Designing a minibinder against the putative mutator protein MutT4

The site on the putative mutator protein MutT4 posed a problem of mixed charge. Arginines and histidines projected from its strands, glutamates lined a neighbouring helix, and the surrounding loops offered scattered hydrophobic groups. Covering such a surface means displacing water from polar side chains and offering them something in return.

Target sequence: MSFRLAAYAVCIEDGRVLLARHVTPEGGSNWTFPGGRVEHGEDPFDAVIREVAEETGCKAVVERLLGVDSRVIPAAERNVPGDREHQNVGIFYQVRITGGQLRPEPNGETAESVWTPIPDVVELRRSSLVDIGLALAQTLPATGHVPPVPVGGLIQH

Starting minibinder, 91 residues: SEYGEFSIDEYGITSENRVEKGEIVAERLRRNAEYHYQQGNISRDAYDHLMNLAEDFEEDMYYELPDGIYFTARKYVRRFFQVLREAKAAQ

Predicted starting complex, target first:
Amino acid sequence: MSFRLAAYAVCIEDGRVLLARHVTPEGGSNWTFPGGRVEHGEDPFDAVIREVAEETGCKAVVERLLGVDSRVIPAAERNVPGDREHQNVGIFYQVRITGGQLRPEPNGETAESVWTPIPDVVELRRSSLVDIGLALAQTLPATGHVPPVPVGGLIQH
Amino acid sequence: SEYGEFSIDEYGITSENRVEKGEIVAERLRRNAEYHYQQGNISRDAYDHLMNLAEDFEEDMYYELPDGIYFTARKYVRRFFQVLREAKAAQ
């Protein structure tokens, strides 16, 4: 079993949350937070700022630590030889956008970040990380922990 | 050339082929870093950074990720070459 450390940005302004839309080659979409793997030697604090810049084109500041979510994702795909079980440890930060403009992808491949009304999030095909990050941001638990979502993976399909 | 910049688009990566294609691309990234280090174009610290990026890229191809496979792979390859360009300029 492999281990993955990631940092995710929860940006909430005026009842909207910033979500990244990831388009597959087949035309489907999956929504998640800006974020990704913390690189070797990188502070998660810096990683989340870098990921926001890479994915959105925006400058950002970290306002607070929201919490940590850990899960084991099984290797279960019959059609992906060599697929692996891994543990993902996600560090969630409250982040505020301070500059720049959200960029569409110029080459027809659409990975876009969209200010999404929070009530509309339930209608989206989304990572379970979105539910975790919103719960953390809305309840601000002193432990930095919320109950796990009912799914075992990062993507519900 | 084999040691020039490339795009993930050359590989036709999908959810179904991500492990196979990921290993091929990661090896090409590693050979790229090794070439530039052997030529004196980048420092040892830059070489180590690039090798870590190639390893991280390959590992992320083994997992289902929320970002989708194409976007994740493209991010890594673009970041690799951004780091390489900066490292060559600093040398």
């Amino acid at each position: 079993m492999s281990f993955r450390l990631a940092a995710y940005a929860v940006c909430i302004e005026d009842g909207r949350v910033l979500l990244a839309r990831h388009v597959t080659p087949e035309g489907g979409s999956n929504w998640t937070f800006p974020g990704g793997r913390v690189e070797h030697g990188e502070d998660p604090f810096d990683a989340v700022i870098r990921e926001v810049a890479e994915e959105t084109g925006c400058k950002a500041v970290v306002e607070r630590l929201l919490g940590v979510d850990s899960r084991v994702i099984p290797a279960a795909e019959r059609n992906v030889p060599g697929d692996r079980e891994h543990q993902n440890v996600g560090i969630f930060y409250q982040v505020r956008i301070t500059g720049g403009q959200l960029r569409p992808e110029p080459n027809g491949e659409t990975a876009e970040s969209v200010w999404t009304p929070i009530p509309d999030v339930v209608e989206l095909r989304r990572s379970s990380l979105v539910d975790i990050g919103l719960a953390l941001a809305q309840t601000l638990p002193a432990t930095g922990h919320v109950p796990p979502v009912p799914v075992g993976g990062l993507i519900q399909h | 050339s084999e040691y020039g910049e490339f795009s993930i688009d050359e590989y036709g990566i999908t959810s179904e082929n991500r492990v196979e294609k990921g290993e091929i691309v990661a090896e090409r990234l590693r050979r790229n870093a090794e070439y530039h280090y052997q030529q004196g174009n980048i420092s040892r610290d830059a070489y180590d950074h690039l090798m870590n990026l190639a390893e991280d890229f390959e590992e992320d191809m083994y997992y289902e990720l929320p970002d989708g496979i194409y976007f994740t792979a493209r991010k890594y390859v673009r970041r690799f070459f951004q780091v390489l360009r900066e490292a060559k300029a600093a040398q």

All structures and effects described here were computed, by predicting each complex and assessing its interface, and none was measured.

1. The first mutant, L65D, altered the binder loop between helices 2 and 3, where the leucine had rested against target Arg4. Relative to the starting design, the change was predicted to benefit binding. Asp65 lay against target Ile155, and the binder shifted. Its His49 gained a hydrogen bond to target Glu39, and its Arg18 and Tyr63 reached target Arg78, while contacts with target Gly82, Asp83 and the Arg84 backbone were lost. The aspartate formed no salt bridge, so the benefit may have come from this repositioning. The mutant became the parent sequence.

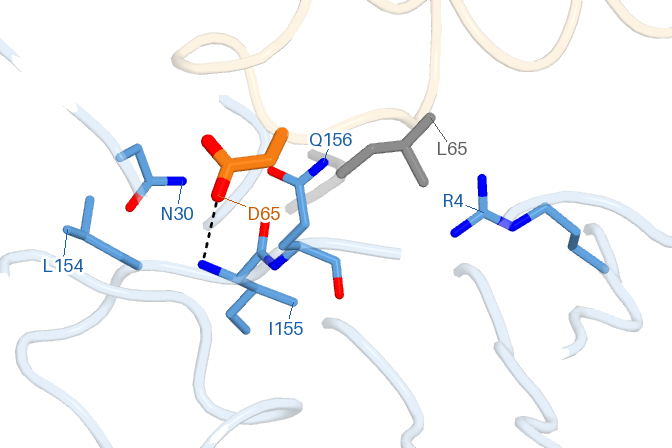
L65D is shown with the old side chain in gray, the new one in orange, and target residues including Arg4 and Ile155 in blue. The close-ups each come from a single predicted structure, whose polar contacts are dashed; the text follows the consensus of the predictions, so the two can differ.

2. G4D replaced a loop glycine near the binder's amino terminus that had no stable contact with the target. Predicted binding strength stayed about the same, and the parent sequence was kept. Asp4 found no partner either, which probably explained the indifference.

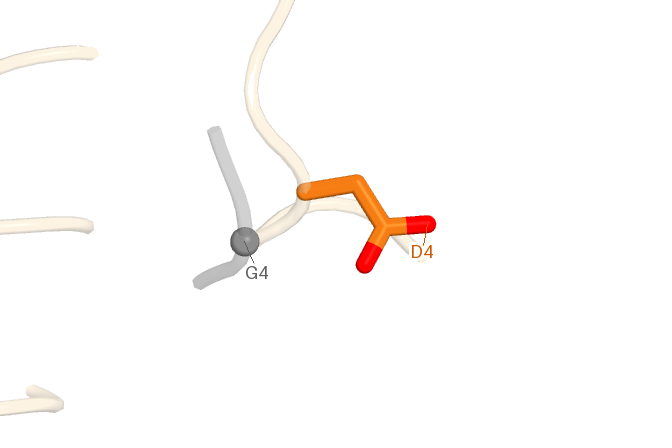
G4D is shown with no target residue near enough to draw.

3. N52T changed an asparagine on binder helix 2 that had leaned against target His40. Grafting it onto the parent sequence greatly loosened the modelled grip, and it was dropped. Thr52 only grazed His40, and binder Asp67 moved from target Asn30 to Ile155. Threonine has less reach and its branching suits helices poorly, but these modest rearrangements did not fully explain so large a loss.

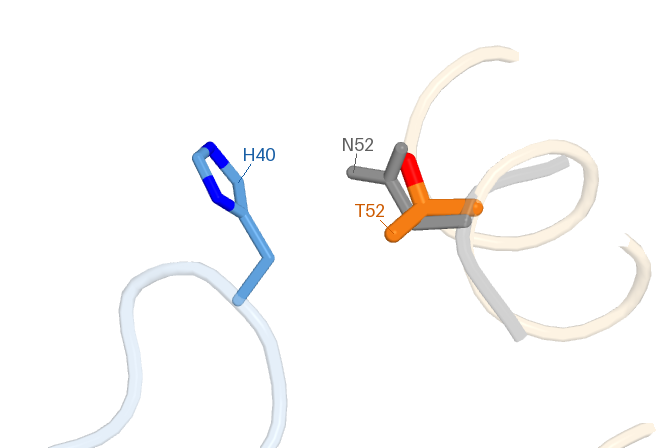
N52T is shown beside target His40.

4. D9E/G68S lengthened a binder loop aspartate that had no lasting contact and replaced a helix 3 glycine that had just brushed target His22. The pair was predicted to be beneficial for binding. Ser68 sat against His22 and hydrogen bonded to it, binder Tyr63 gained a hydrogen bond to target Arg84, and Glu9 approached the like charge of target Glu109. A small hydroxyl meeting the imidazole was the more plausible source of the gain, although neither change was tried alone. Both entered the parent sequence.

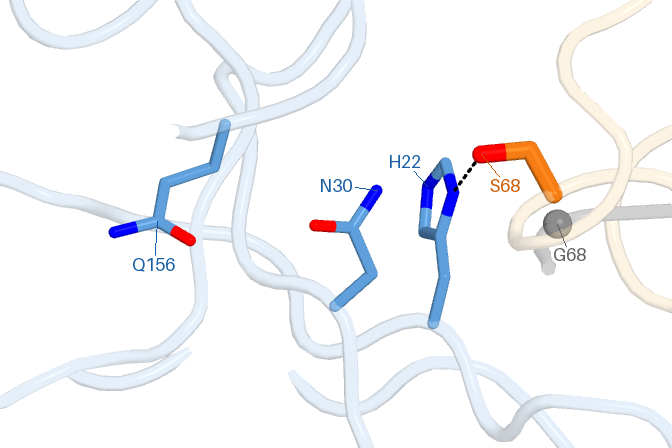
G68S is shown with target His22, Asn30 and Gln156.

5. I69M/Y70M changed neighbours on binder helix 3 that had skimmed target Pro25 and Glu109, respectively. Computed binding strength held at about the same level, so the parent sequence stood. Neither methionine settled on the target, and binder Ser68 lost its close packing against target His22. Both positions appeared peripheral.

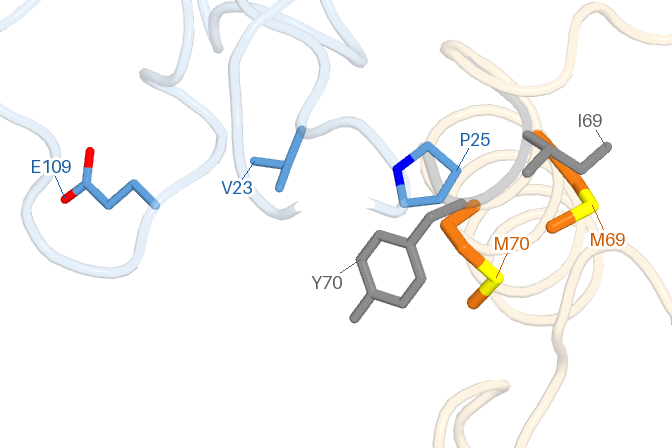
I69M/Y70M is shown with target Val23, Pro25 and Glu109.

6. T14W put a large aromatic ring in a binder loop, where threonine had made glancing contact with target Pro25. The predicted grip was essentially unchanged, and the change was not retained. Trp14 made no persistent contact, although binder Ser15 now met Pro25. The added bulk apparently found no pocket to fill.

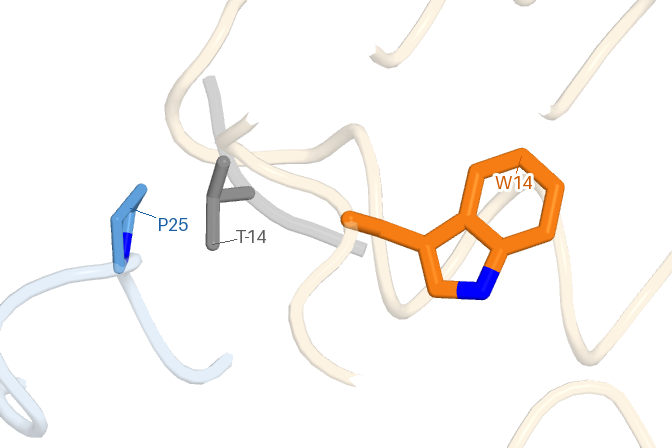
T14W is shown near target Pro25.

7. E64T/D67P replaced binder Glu64, a loop residue salt bridged to target Arg4, and Asp67, which lay against target Thr24 and Asn30 from helix 3 and paired with target Arg125. The combination was predicted to be severely detrimental and was discarded. The mutant could not be placed reliably on the target, leaving its contacts unknown. Losing the carboxylates that faced those arginines was a reasonable explanation, though proline might also have constrained the backbone.

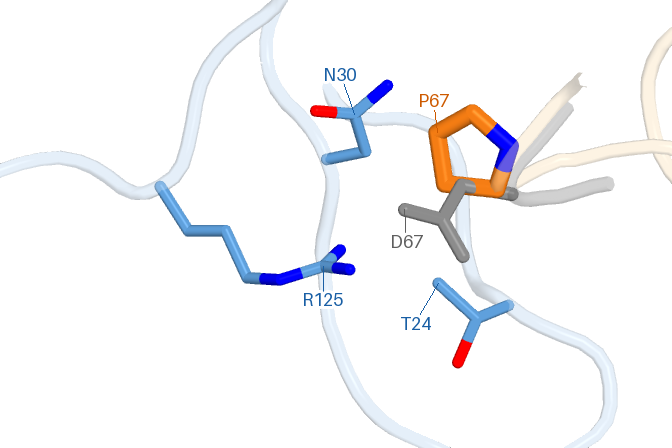
D67P is laid onto the parent sequence's pose, with target Thr24, Asn30 and Arg125.

8. R74N/R79Y exchanged arginines on binder helix 3. Arg74 had touched target Thr110, while Arg79 had formed salt bridges with target Glu39 and Glu54, close to target Arg50. Predicted binding strength shrank, and the parent sequence was kept. Asn74 still touched Thr110, and Tyr79 lay against the arginine's former neighbours, hydrogen bonding to Glu39. Elsewhere, binder Asn52 left target His40, and binder Tyr63 lost its hydrogen bond to target Arg84. A neutral phenol was probably a poor substitute for a cation between carboxylates.

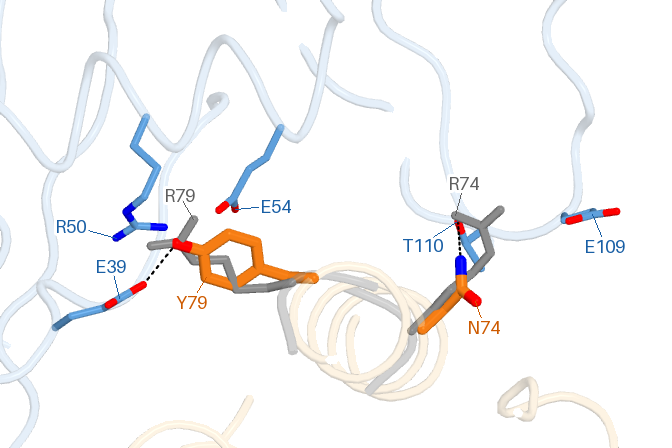
R74N/R79Y is shown with target Glu39, Arg50, Glu54, Glu109 and Thr110.

9. R74L changed only the binder arginine beside target Thr110. Grafting it onto the parent sequence left the modelled grip much as it was, and it was not adopted. Leu74 scarcely reached Thr110, so neither the charge nor that contact seemed essential. This pointed toward position 79 in the preceding loss, without proving it, since asparagine and leucine need not behave alike.

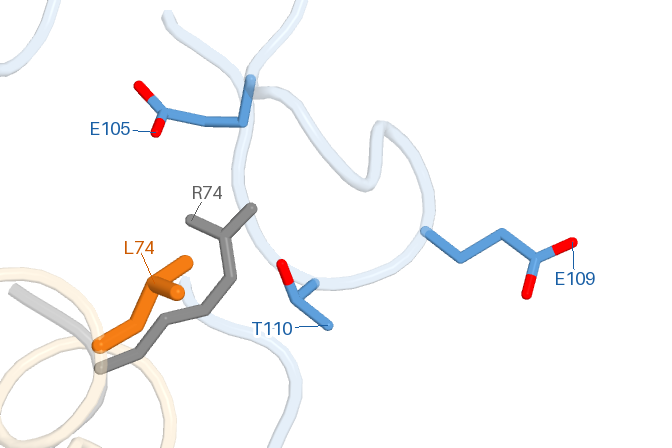
R74L is shown with target Glu105, Glu109 and Thr110.

10. D56L/E64I put hydrophobic side chains in place of binder Asp56 on helix 2 and Glu64 in the following loop, which had paired with target Arg37 and Arg4, respectively. The changes were predicted to harm binding and were left behind. Leu56 rested on target Arg37 and Glu39, Ile64 met target His157, and binder Tyr76 lost its hydrogen bond to Arg37. Nonpolar contact apparently did not repay the lost salt bridges, though each change's share was unresolved.

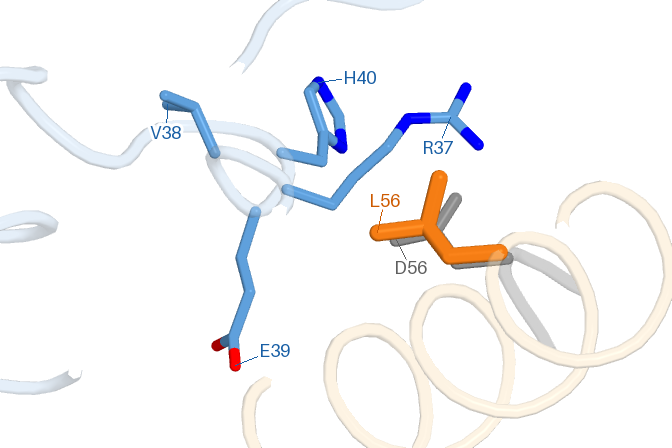
D56L is shown with target Arg37, Val38, Glu39 and His40.

11. R18V/Y76L replaced an arginine on binder helix 1, at the fringe of target Arg78 and Val80, and the helix 3 tyrosine that hydrogen bonded to target Arg37. Expected binding strength persisted, as did the parent sequence. Neither new residue engaged the target consistently. The tyrosine's hydrogen bond therefore looked dispensable, perhaps because binder carboxylates already surrounded Arg37.

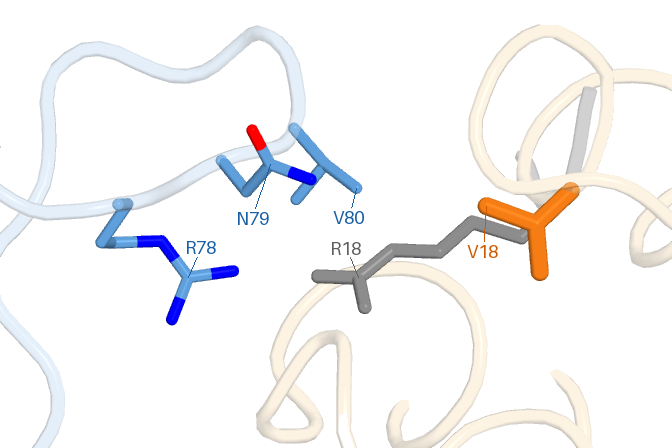
R18V is shown with target Arg78, Asn79 and Val80.

12. E55D shortened a glutamate on binder helix 2 that had no regular partner on the target. The computed grip remained about the same, and the change was not carried forward. Asp55 also stayed unengaged. Binder Ser68 again lost its packing against target His22 without evident cost, suggesting that this packing mattered little in itself.

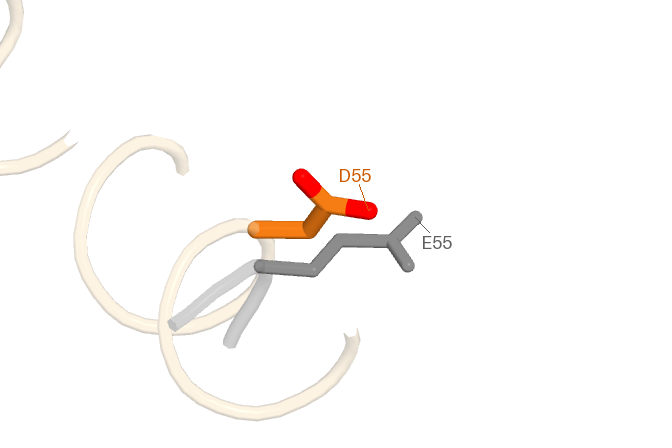
E55D is shown with no target residue within drawing distance.

13. D60Q/E64Y changed binder Asp60 on helix 2, which had bridged target Arg4 and Arg37, along with Glu64, also paired with Arg4. Relative to the parent sequence, this was predicted to be highly detrimental, and it was rejected. No trustworthy binding arrangement emerged. Removing the countercharges around Arg4 was a likely cause, but Glu64 had only ever been changed in company, so its own importance remained uncertain.

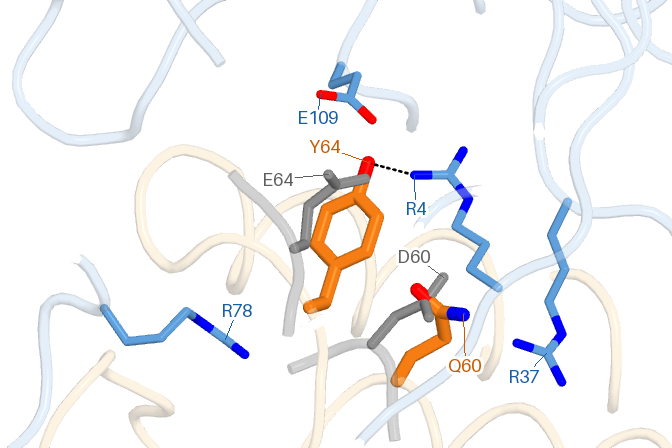
D60Q/E64Y is shown with target Arg4, Arg37, Arg78 and Glu109.

14. N52F/K75Y introduced aromatic rings at binder Asn52, beside target His40, and at Lys75 on helix 3. The lysine had paired with target Glu51 and Glu55 and hydrogen bonded to the backbone of target Gly35. Predicted binding strength fell sharply, and the parent sequence stood. The modelled complex was too uncertain to assign contacts. Tyrosine could not supply a positive charge to that acidic patch, but position 52 had already proved sensitive, so either change might have been responsible.

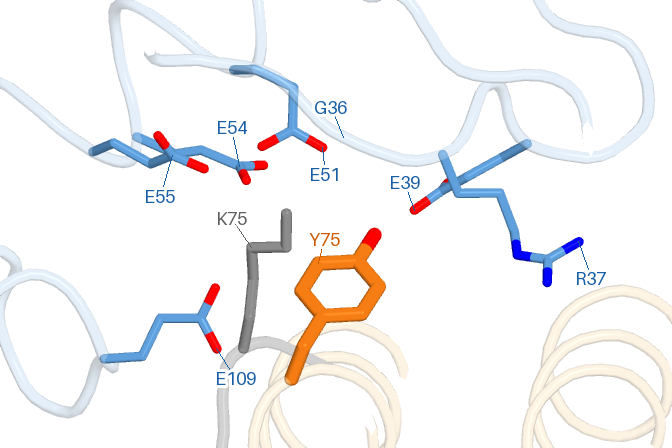
K75Y is shown among target residues including Gly36, Glu51, Glu54 and Glu55.

15. D65W/D67V replaced the binder aspartates around the start of helix 3. Asp65 had touched target Ile155, and Asp67 had met target Thr24, Asn30 and Arg125. Grafting the pair onto the parent sequence greatly weakened the predicted grip, and it was not kept. The binder shifted, bringing Trp65 against target His86 and Val67 against target His22 and Glu109. Despite other new contacts, binder Glu59 and Glu64 lost their salt bridges to target Arg37 and Arg4, and binder Ser68 lost its hydrogen bond to His22. The hydrophobic pair may have pulled the polar network out of register.

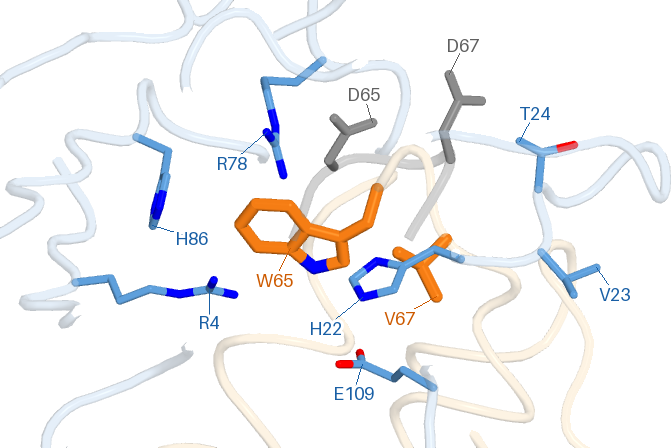
D65W/D67V is shown with target residues including Arg4, His22, Thr24, His86 and Glu109.

The best design was the fourth mutant, carrying D9E/L65D/G68S. It was predicted to bind far better than the starting design, with a confidently modelled interface.

Final sequence: SEYGEFSIEEYGITSENRVEKGEIVAERLRRNAEYHYQQGNISRDAYDHLMNLAEDFEEDMYYEDPDSIYFTARKYVRRFFQVLREAKAAQ

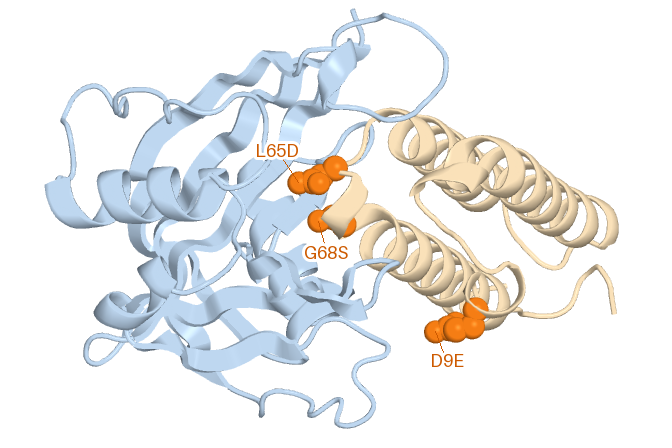
The final complex is shown with the target in pale blue, the binder in pale orange and the D9E/L65D/G68S side chains as orange spheres.

The predictions favored a binder that answered each charged patch with its opposite. Binder carboxylates at 56, 59, 60 and 64 faced target Arg37 and Arg4, and another at 67 met target Arg125. On helix 3, binder Lys75 paired with target Glu51 and Glu55, and binder Arg79 with target Glu39 and Glu54. Support for these charges came from paired changes, so it applied to the network more firmly than to any member.

Around that network, the models favored binder aspartate over leucine at 65, asparagine at 52 against target His40, and probably serine at 68 for hydrogen bonding to target His22. Binder Leu53, Tyr63 and Phe71 supplied packing but were never varied, while positions 4, 14, 18, 55, 69, 70, 74 and 76 tolerated the changes tried without benefit. The predictions argued against threonine at 52 and, most consistently, against trading the salt-bridging side chains for neutral or hydrophobic ones, even when the replacements made contacts of their own.